# Designing a nanobody against the nucleosidase MtnN

A tyrosine, next to a phenylalanine on a helix, is the landmark of this site on 5'-methylthioadenosine/S-adenosylhomocysteine nucleosidase (MtnN) from Buchnera aphidicola subsp. Baizongia pistaciae. The binder is a 122-residue nanobody.

Target sequence: MKKEIKKNYRIGIIAALQQEVQILFNKLKNYKINKISNITFYIGNIHNIHVVLAKSGVGKVFSGITCALLLQKYKVKFIINIGSAGSLNKNLKPGSIIIPTNVCYHDVNLTAFGYSIGQIKNCPKTFLSNTLMLKLTEKYLFENKIKYQKKLMISGDIFIDTCEKKSLLKKRFPKAIAVDMEAAAIAHVCYQFNIPILIIKSISDSSDINAADNFKYFINLASKNSSLVTINVLQTLFKNTKNILFDNNNRC

Starting nanobody: EVQLLESGGGEVQPGGSLRLSCAASGFTFSSYWISWYRQAPGKQREWVSTITSGGSTNYAESVKGRFTISRDNAKNTLYLQMSSLRAEDTAVYYCATHYDLYSGSYEEFDYWGQGTLVTVKP

Predicted starting complex, target first:
């Protein structure tokens, strides 16, 4: 019975770049490849869990379109966003693990209309990650003595590569520990469709003058780390899944 | 219990050379990617060089061709051979580890050593 329920659920996994999806793709069994426009979908199984893996491309629009297709065309019931992020916190080095509790945009400003910085009209201040999946992920990380942080992450269509940009973001979002270009858009789509999301990122750079060089050198390390955590979360989910995990309405 | 101890800093003339060491203890050194970073007075800490668990090396453009990173896994020690030193290389130099979960580095630590000062006289 639990095995049949797990068999009927699909998990969508999104990352922007090939390096960020490659390790999970190598783990897919009995897979098919489907392309829609410039977006590639890999449909198969990891640890007997039905998975649709998507390489979205960089930024809010690409990741938003990819997420909507996962939800509507492939009928996935849970989204995992993986990949790399820039650090906003000196305690986070390349390779560090982040499982954000919540995300928001850093390039949205509707404060002239009474909203908080980063808040979209008719949306919560931040989009929440699924609480039960966060706890399962934390259990795995704790049992394996893997250090991680869980705080706010922010997203926007800007690669943060100067001290000025970094300082401005830290002033506007003092709770944010990391920045990427996809997570808030994906979480936003999940919010609109009442679909739970988990975000697993690894640091590739420090969002400073050296960010582009660090990204080039550390993207493979960040991709390996985020992928390994994701593979083990899927395995933990398979062992410990209860029906309520996929029906959780943990909206912000 | 986990320790990273930098040494080998000092004063040098422009064009001179120094060899920095980072002694590691309390973890399986050979399983980690390890980097050198530096911080000049009044500036942000910046990445200098990385050596992977497999021995592959990468360098910041500002030091490429002048600095050589290496490791001795038998001695649990990371090295930075610096040559053709310039005034802009003046900084406190730190070693730091990176998670590599595929290499079994489950005891990842967010450690910075206390650093070793390199001063290139003007």
């Amino acid at each position: 019975m639990k095995k049949e329920i797990k068999k009927n659920y699909r998990i969508g996994i999104i990352a922007a770049l090939q390096q960020e999806v490659q390790i999970l793709f190598n783990k897919l069994k009995n897979y098919k490849i489907n392309k829609i426009s410039n977006i590639t979908f890999y449909i198969g199984n990891i640890h007997n869990i039905h998975v649709v893996l998507a390489k979205s491309g960089v930024g809010k629009v690409f990741s938003g379109i990819t997420c909507a297709l996962l939800l509507q065309k492939y009928k996935v019931k849970f989204i995992i966003n993986i990949g790399s992020a820039g650090s906003l916190n000196k305690n986070l080095k390349p390779g560090s693990i982040i499982i954000p509790t919540n995300v928001c945009y850093h390039d949205v400003n509707l404060t002239a209309f009474g909203y908080s910085i980063g808040q979209i009209k008719n949306c919560p201040k931040t989009f929440l990650s699924n609480t039960l999946m966060l706890k399962l992920t934390e259990k795995y990380l704790f049992e394996n003595k893997i250090k991680y942080q869980k705080k706010l992450m922010i997203s926007g269509d800007i690669f943060i590569d100067t001290c000025e940009k970094k300082s401005l973001l830290k002033k506007r979002f003092p709770k944010a520990i990391a920045v990427d270009m996809e997570a808030a858009a994906i979480a936003h789509v999940c919010y609109q469709f009442n679909i739970p999301i988990l975000i697993i990122k690894s640091i590739s750079d420090s969002s400073d003058i050296n960010a582009a060089d660090n990204f080039k050198y550390f993207i493979n390390l960040a991709s390996k780390n985020s992928s390994l955590v994701t593979i083990n979360v899927l395995q933990t989910l398979f062992k410990n899944t209860k029906n309520i995990l996929f029906d959780n309405n943990n909206r912000c | 219990e986990v320790q990273l101890l930098e040494s080998g800093g000092g004063e040098v003339q422009p064009g001179g050379s120094l060899r920095l060491s980072c002694a590691a203890s309390g973890f399986t050194f050979s399983s980690y990617w390890i980097s050198w970073y530096r911080q000049a007075p009044g500036k942000q800490r910046e990445w200098v060089s990385t050596i992977t668990s497999g021995g592959s090396t990468n360098y910041a453009e500002s030091v490429k061709g002048r600095f050589t990173i290496s490791r001795d896994n038998a001695k649990n020690t990371l090295y930075l051979q610096m040559s053709s030193l310039r005034a802009e290389d003046t900084a406190v130099y730190y070693c730091a580890t990176h998670y590599d979960l595929y290499s079994g580095s489950y005891e990842e630590f967010d450690y910075w050593g206390q650093g070793t000062l390199v001063t290139v006289k003007p």

Every structure and every shift in binding described here is computed, not measured. Numbering runs sequentially along each chain and follows no antibody scheme. Each trial modifies the baseline, the best design so far. At first that is the starting nanobody, which cannot be placed reliably on the target.

1. Does H98Y+E107T+E108D, in the binder's CDR3 loop, weaken binding? Yes, it is predicted to. Neither version has a dependable pose, so contacts cannot explain why, and the baseline stands.

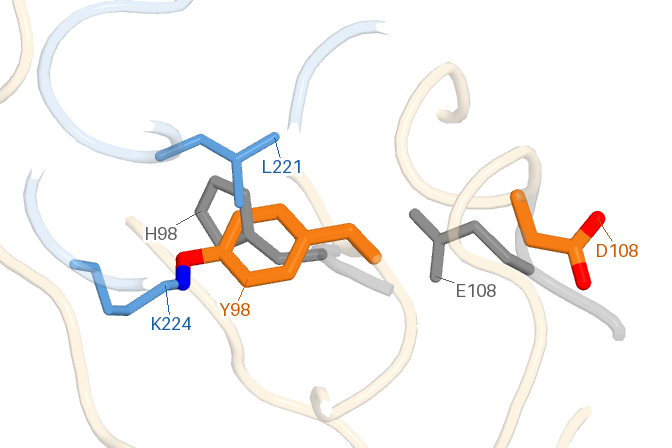
H98Y and E108D near target Leu221 and Lys224, with the old binder overlaid on the new pose, old side chains gray, new ones orange and target residues blue. Here and below, any dashes link polar atoms that lie close in one sampled model; the text counts only contacts that most of the models share.

2. What would you expect from H98L+Y102L, which replaces two CDR3 rings with leucines? Expect weaker binding, most likely. The placement is uncertain before and after, leaving no structural explanation, and both changes are dropped.

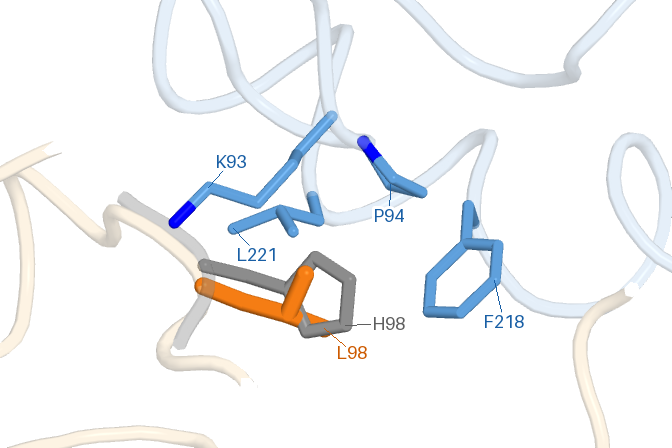
H98L with target Lys93, Pro94, Phe218 and Leu221.

3. Could you say whether T52Y+D100T+E107D, spanning CDR2 and CDR3, is favourable for binding? No, the prediction is unfavourable. There is still no trustworthy interface to interpret, and the starting nanobody remains the baseline.

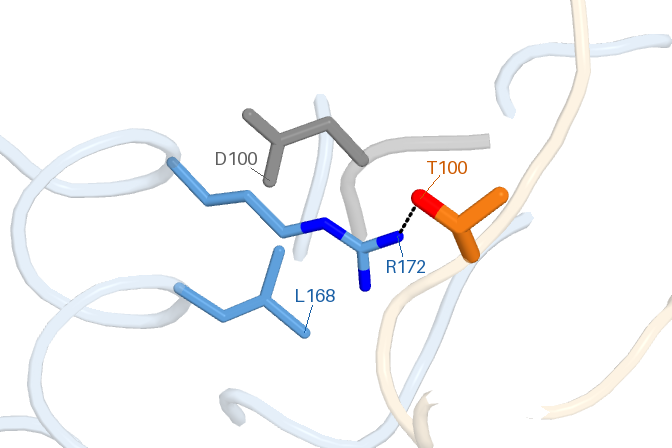
D100T near target Leu168 and Arg172, with the old binder overlaid on the new pose.

4. Does Y102T+S105E+E107Y, at three CDR3 positions with no established contacts, weaken binding? No, it greatly strengthens predicted binding, and a confident pose appears. Binder Thr102 rests against target Lys224, while Glu105 and Tyr107 make no lasting contact with the target. A smaller residue at 102 may let the loop approach the helix, or the other two may favour a useful loop shape; the credit cannot be divided. All three enter the baseline.

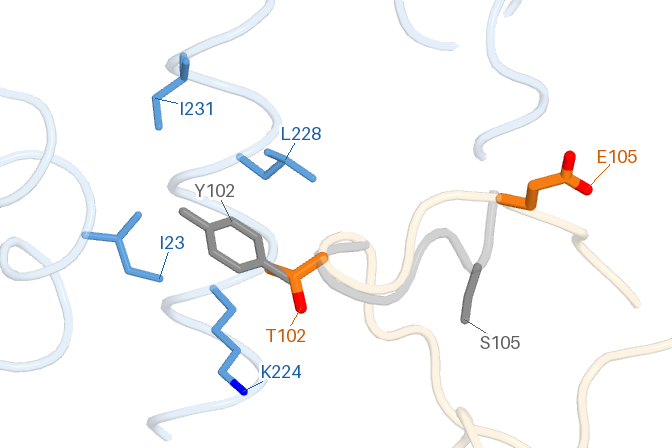
Y102T and S105E with target Ile23, Lys224, Leu228 and Ile231.

5. What would you expect from H98W+L101H? Binder His98 hydrogen-bonds to the backbone of target Pro94 and lies against Pro94 and Phe218. Binder Leu101 touches target Ile146, Asn225 and Leu228, with a backbone hydrogen bond to Asn225. Expect much weaker binding. The pose becomes unreliable, perhaps because tryptophan crowds a snug position or because histidine is too polar for leucine's largely hydrophobic surroundings. Neither change is kept.

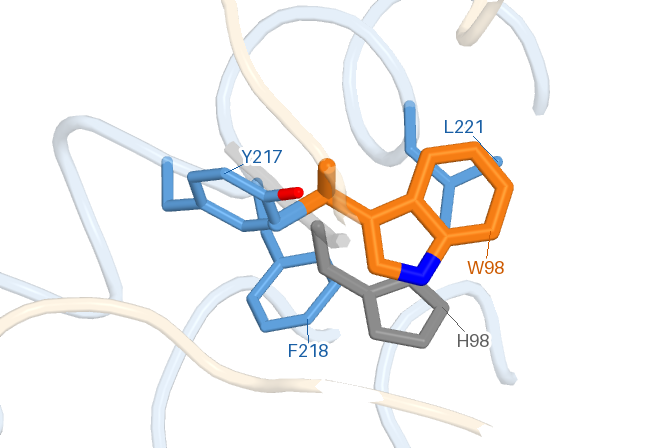
H98W near target Tyr217, Phe218 and Leu221, with the old binder overlaid on the new pose.

6. Is W33Y+T102S+E108Y favourable? In CDR1, Trp33 covers target Tyr217, Phe218 and Leu221; in CDR3, Thr102 meets target Lys224 and Glu108 meets target Lys147. The prediction is neutral, so the baseline stays. Tyr33 retains only Phe218 and Leu221. Ser102 and Tyr108 keep their lysine contacts and add hydrogen bonds to target Lys224 and Ser96, respectively. CDR2 also rearranges its contacts with Tyr217. Gains and losses may cancel: extra hydrogen bonds do not guarantee a better design.

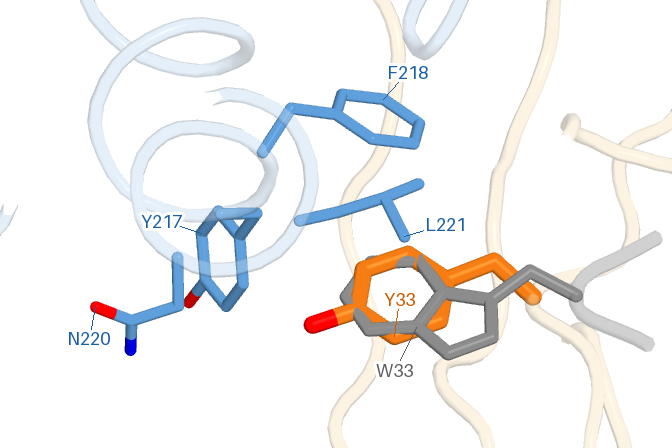
W33Y with target Tyr217, Phe218, Asn220 and Leu221.

7. Does H98G, removing the side chain that sits against target Pro94 and Phe218, weaken binding? Yes, predicted binding falls sharply, and no reliable pose remains. Because this change comes alone, the loss belongs to position 98. Glycine probably gives up both the ring's packing and its hydrogen bonding, and may loosen the loop as well. His98 stays.

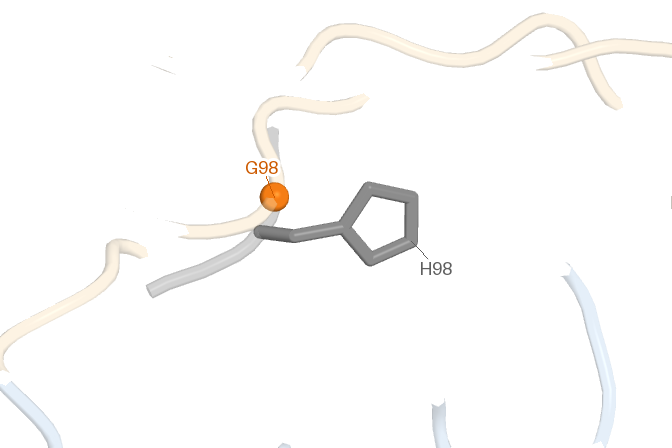
H98G with the old binder overlaid on the new pose and no target residue near enough to draw.

8. What would you expect from T50W+N58Q+H98L? In CDR2, Thr50 touches target Tyr217 and Phe218, while Asn58 touches Tyr217 and hydrogen-bonds to target Asp213. Binder His98 holds its bond to the target's Pro94 backbone. Expect far weaker binding. The nanobody loses its defined placement, and the changes are discarded. Leucine's side chain cannot hydrogen-bond, and tryptophan may crowd the aromatic pair, though any of the three changes could contribute.

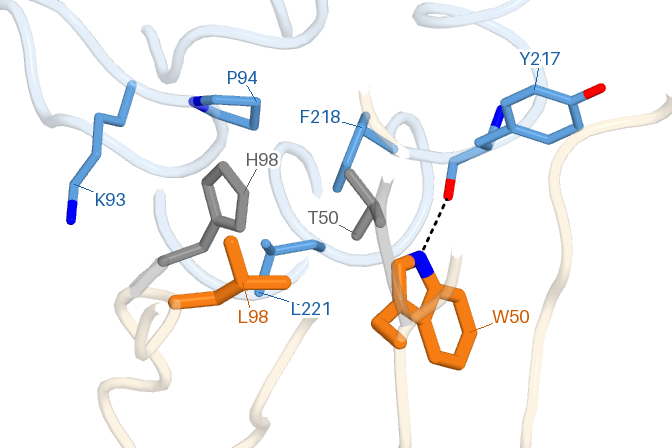
H98L and T50W with target Lys93, Pro94, Tyr217, Phe218 and Leu221.

9. Could you say whether W33Y+I34M+T102S is favourable? Binder Trp33 spans target Tyr217, Phe218 and Leu221, its neighbour Ile34 has no consistent target contact, and binder Thr102 meets target Lys224. Yes, it is predicted to be favourable, and it becomes the baseline. Tyr33 keeps Phe218 and Leu221, Ser102 adds a hydrogen bond to Lys224, and Met34 also lacks a steady partner. Binder Asn58 gains a bond to the backbone of target Asp213, although binder Glu61 now sits near that like charge. This design differs from trial 6 only in having Met34 and retaining Glu108, so either methionine helps indirectly or Tyr108 offsets a gain there.

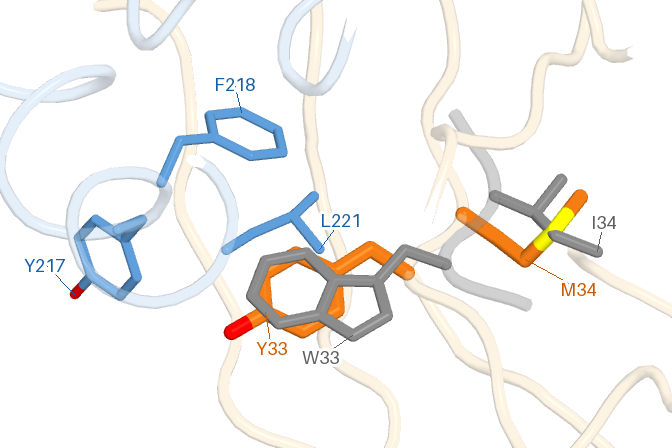
W33Y and I34M with target Tyr217, Phe218 and Leu221.

10. Does S102D+E108D weaken binding, given that binder Ser102 hydrogen-bonds to target Lys224 and binder Glu108 touches target Lys147? No, predicted binding looks about the same. Asp108 forms a salt bridge with Lys147, while Asp102 touches target Lys224 and Leu228 without serine's hydrogen bond. One change may offset the other, or both may matter little. The baseline is unchanged.

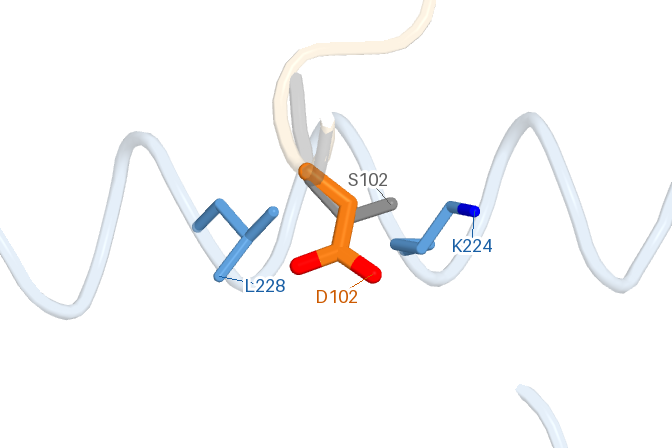
S102D with target Lys224 and Leu228.

11. What would you expect from H98N+S102M, replacing the binder's hydrogen-bond partners for target Pro94 and Lys224? Expect much weaker binding. No dependable pose survives. Asparagine is polar but lacks histidine's ring, and methionine may be too long for position 102, where threonine, serine and aspartate all fit. Either could be responsible, and neither is kept.

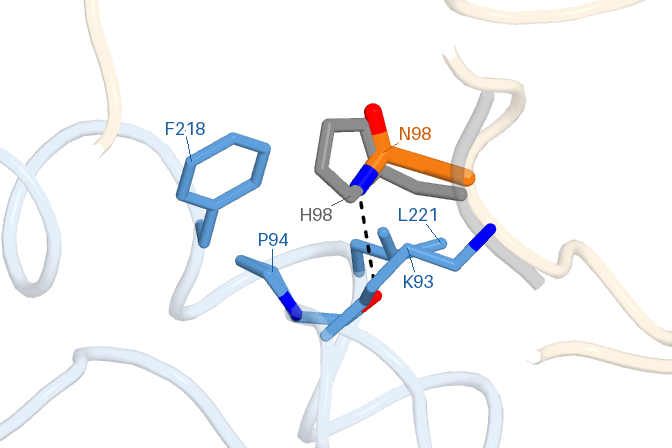
H98N with target Lys93, Pro94, Phe218 and Leu221.

12. Is T50L+D100Y favourable? Binder Thr50 touches target Phe218, and binder Asp100 lies against target Leu221 and Lys224, forming a salt bridge with the lysine. No, it is predicted to be strongly unfavourable, and the pose becomes uncertain. Losing the charge pair is a plausible cause, as is added bulk at either position. The baseline holds.

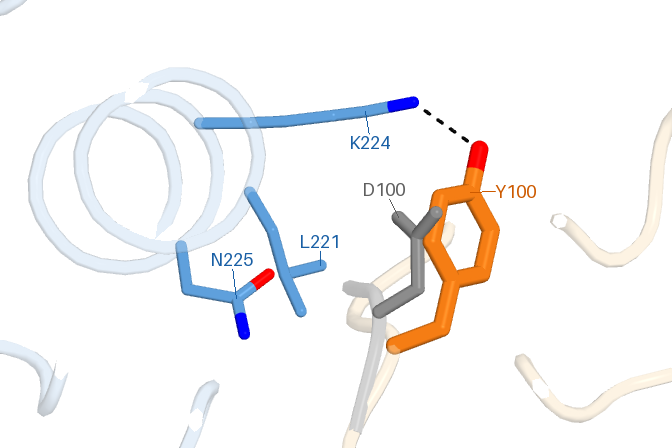
D100Y with target Leu221, Lys224 and Asn225.

13. Does L101F+E108D weaken binding? Binder Leu101 sits among target Ile146, Asn225 and Leu228, and binder Glu108 touches target Lys147. No, it strengthens predicted binding, and both changes join the baseline. Phe101 keeps leucine's contacts, including the backbone bond to Asn225, and also reaches target Ile97 and Val229. Asp108 forms its salt bridge with Lys147. Elsewhere, CDR2 gains contacts with target Tyr217, while binder Ser102 loses its hydrogen bond. Since E108D also appears in the neutral trial 10, fuller hydrophobic packing by phenylalanine is the likelier explanation, though neither change is tested alone.

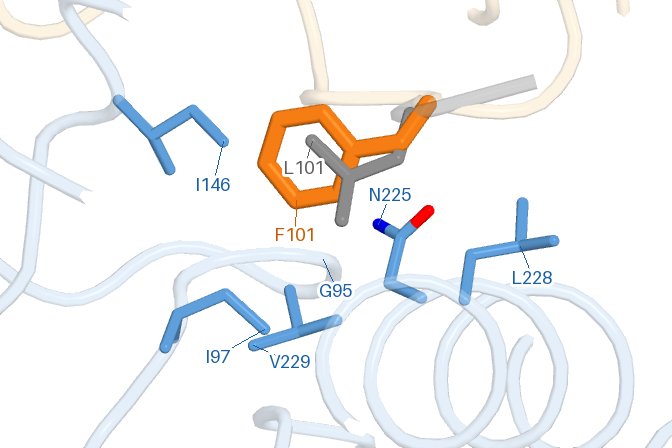
L101F with target Gly95, Ile97, Ile146, Asn225, Leu228 and Val229.

14. What would you expect from T50V+T52Y+F101L? Both binder threonines touch target Tyr217, Thr50 also meets target Phe218, and binder Phe101 fills the hydrophobic patch just described. Expect far weaker binding. The placement is no longer reliable, and the changes are dropped. Earlier baselines hold a pose with Leu101, so the CDR2 changes seem likelier to explain its loss, perhaps through a missing hydroxyl at 50 or crowding at 52.

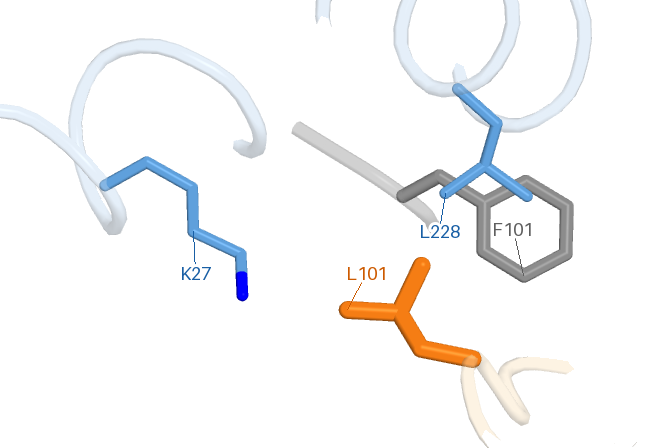
F101L near target Lys27 and Leu228, with the old binder overlaid on the new pose.

The best design overall comes from trial 13. It carries W33Y+I34M+L101F+Y102S+S105E+E107Y+E108D, has a confidently modelled interface, and is predicted to bind far better than the start.

Final nanobody: EVQLLESGGGEVQPGGSLRLSCAASGFTFSSYYMSWYRQAPGKQREWVSTITSGGSTNYAESVKGRFTISRDNAKNTLYLQMSSLRAEDTAVYYCATHYDFSSGEYYDFDYWGQGTLVTVKP

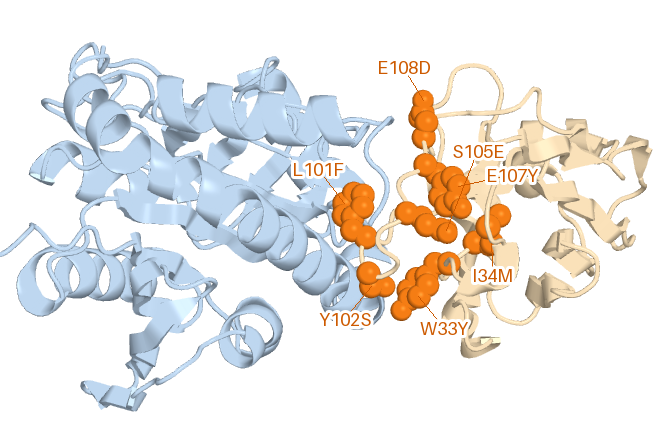
The whole final complex, with the target pale blue, the binder pale orange and side chains that differ from the start as orange spheres.

What does this target want from a binder? The predictions favour an interface built around CDR3. Histidine at 98 meets target Pro94 and Phe218, and phenylalanine at 101 fills the patch formed by target Ile97, Ile146, Leu228 and Val229. Aspartates at 100 and 108 pair with target Lys224 and Lys147, and a small polar residue suits 102. Around target Tyr217 and Phe218, the favoured arrangement is an aromatic residue at binder position 33 with compact threonines at 50 and 52.

The predictions argue most directly against removing His98, since every design that replaces it fares worse. With less certainty, because these changes come in combinations, they also discourage replacing Thr50 or Thr52, losing the charge at 100, making 101 polar, or putting a large side chain at 102.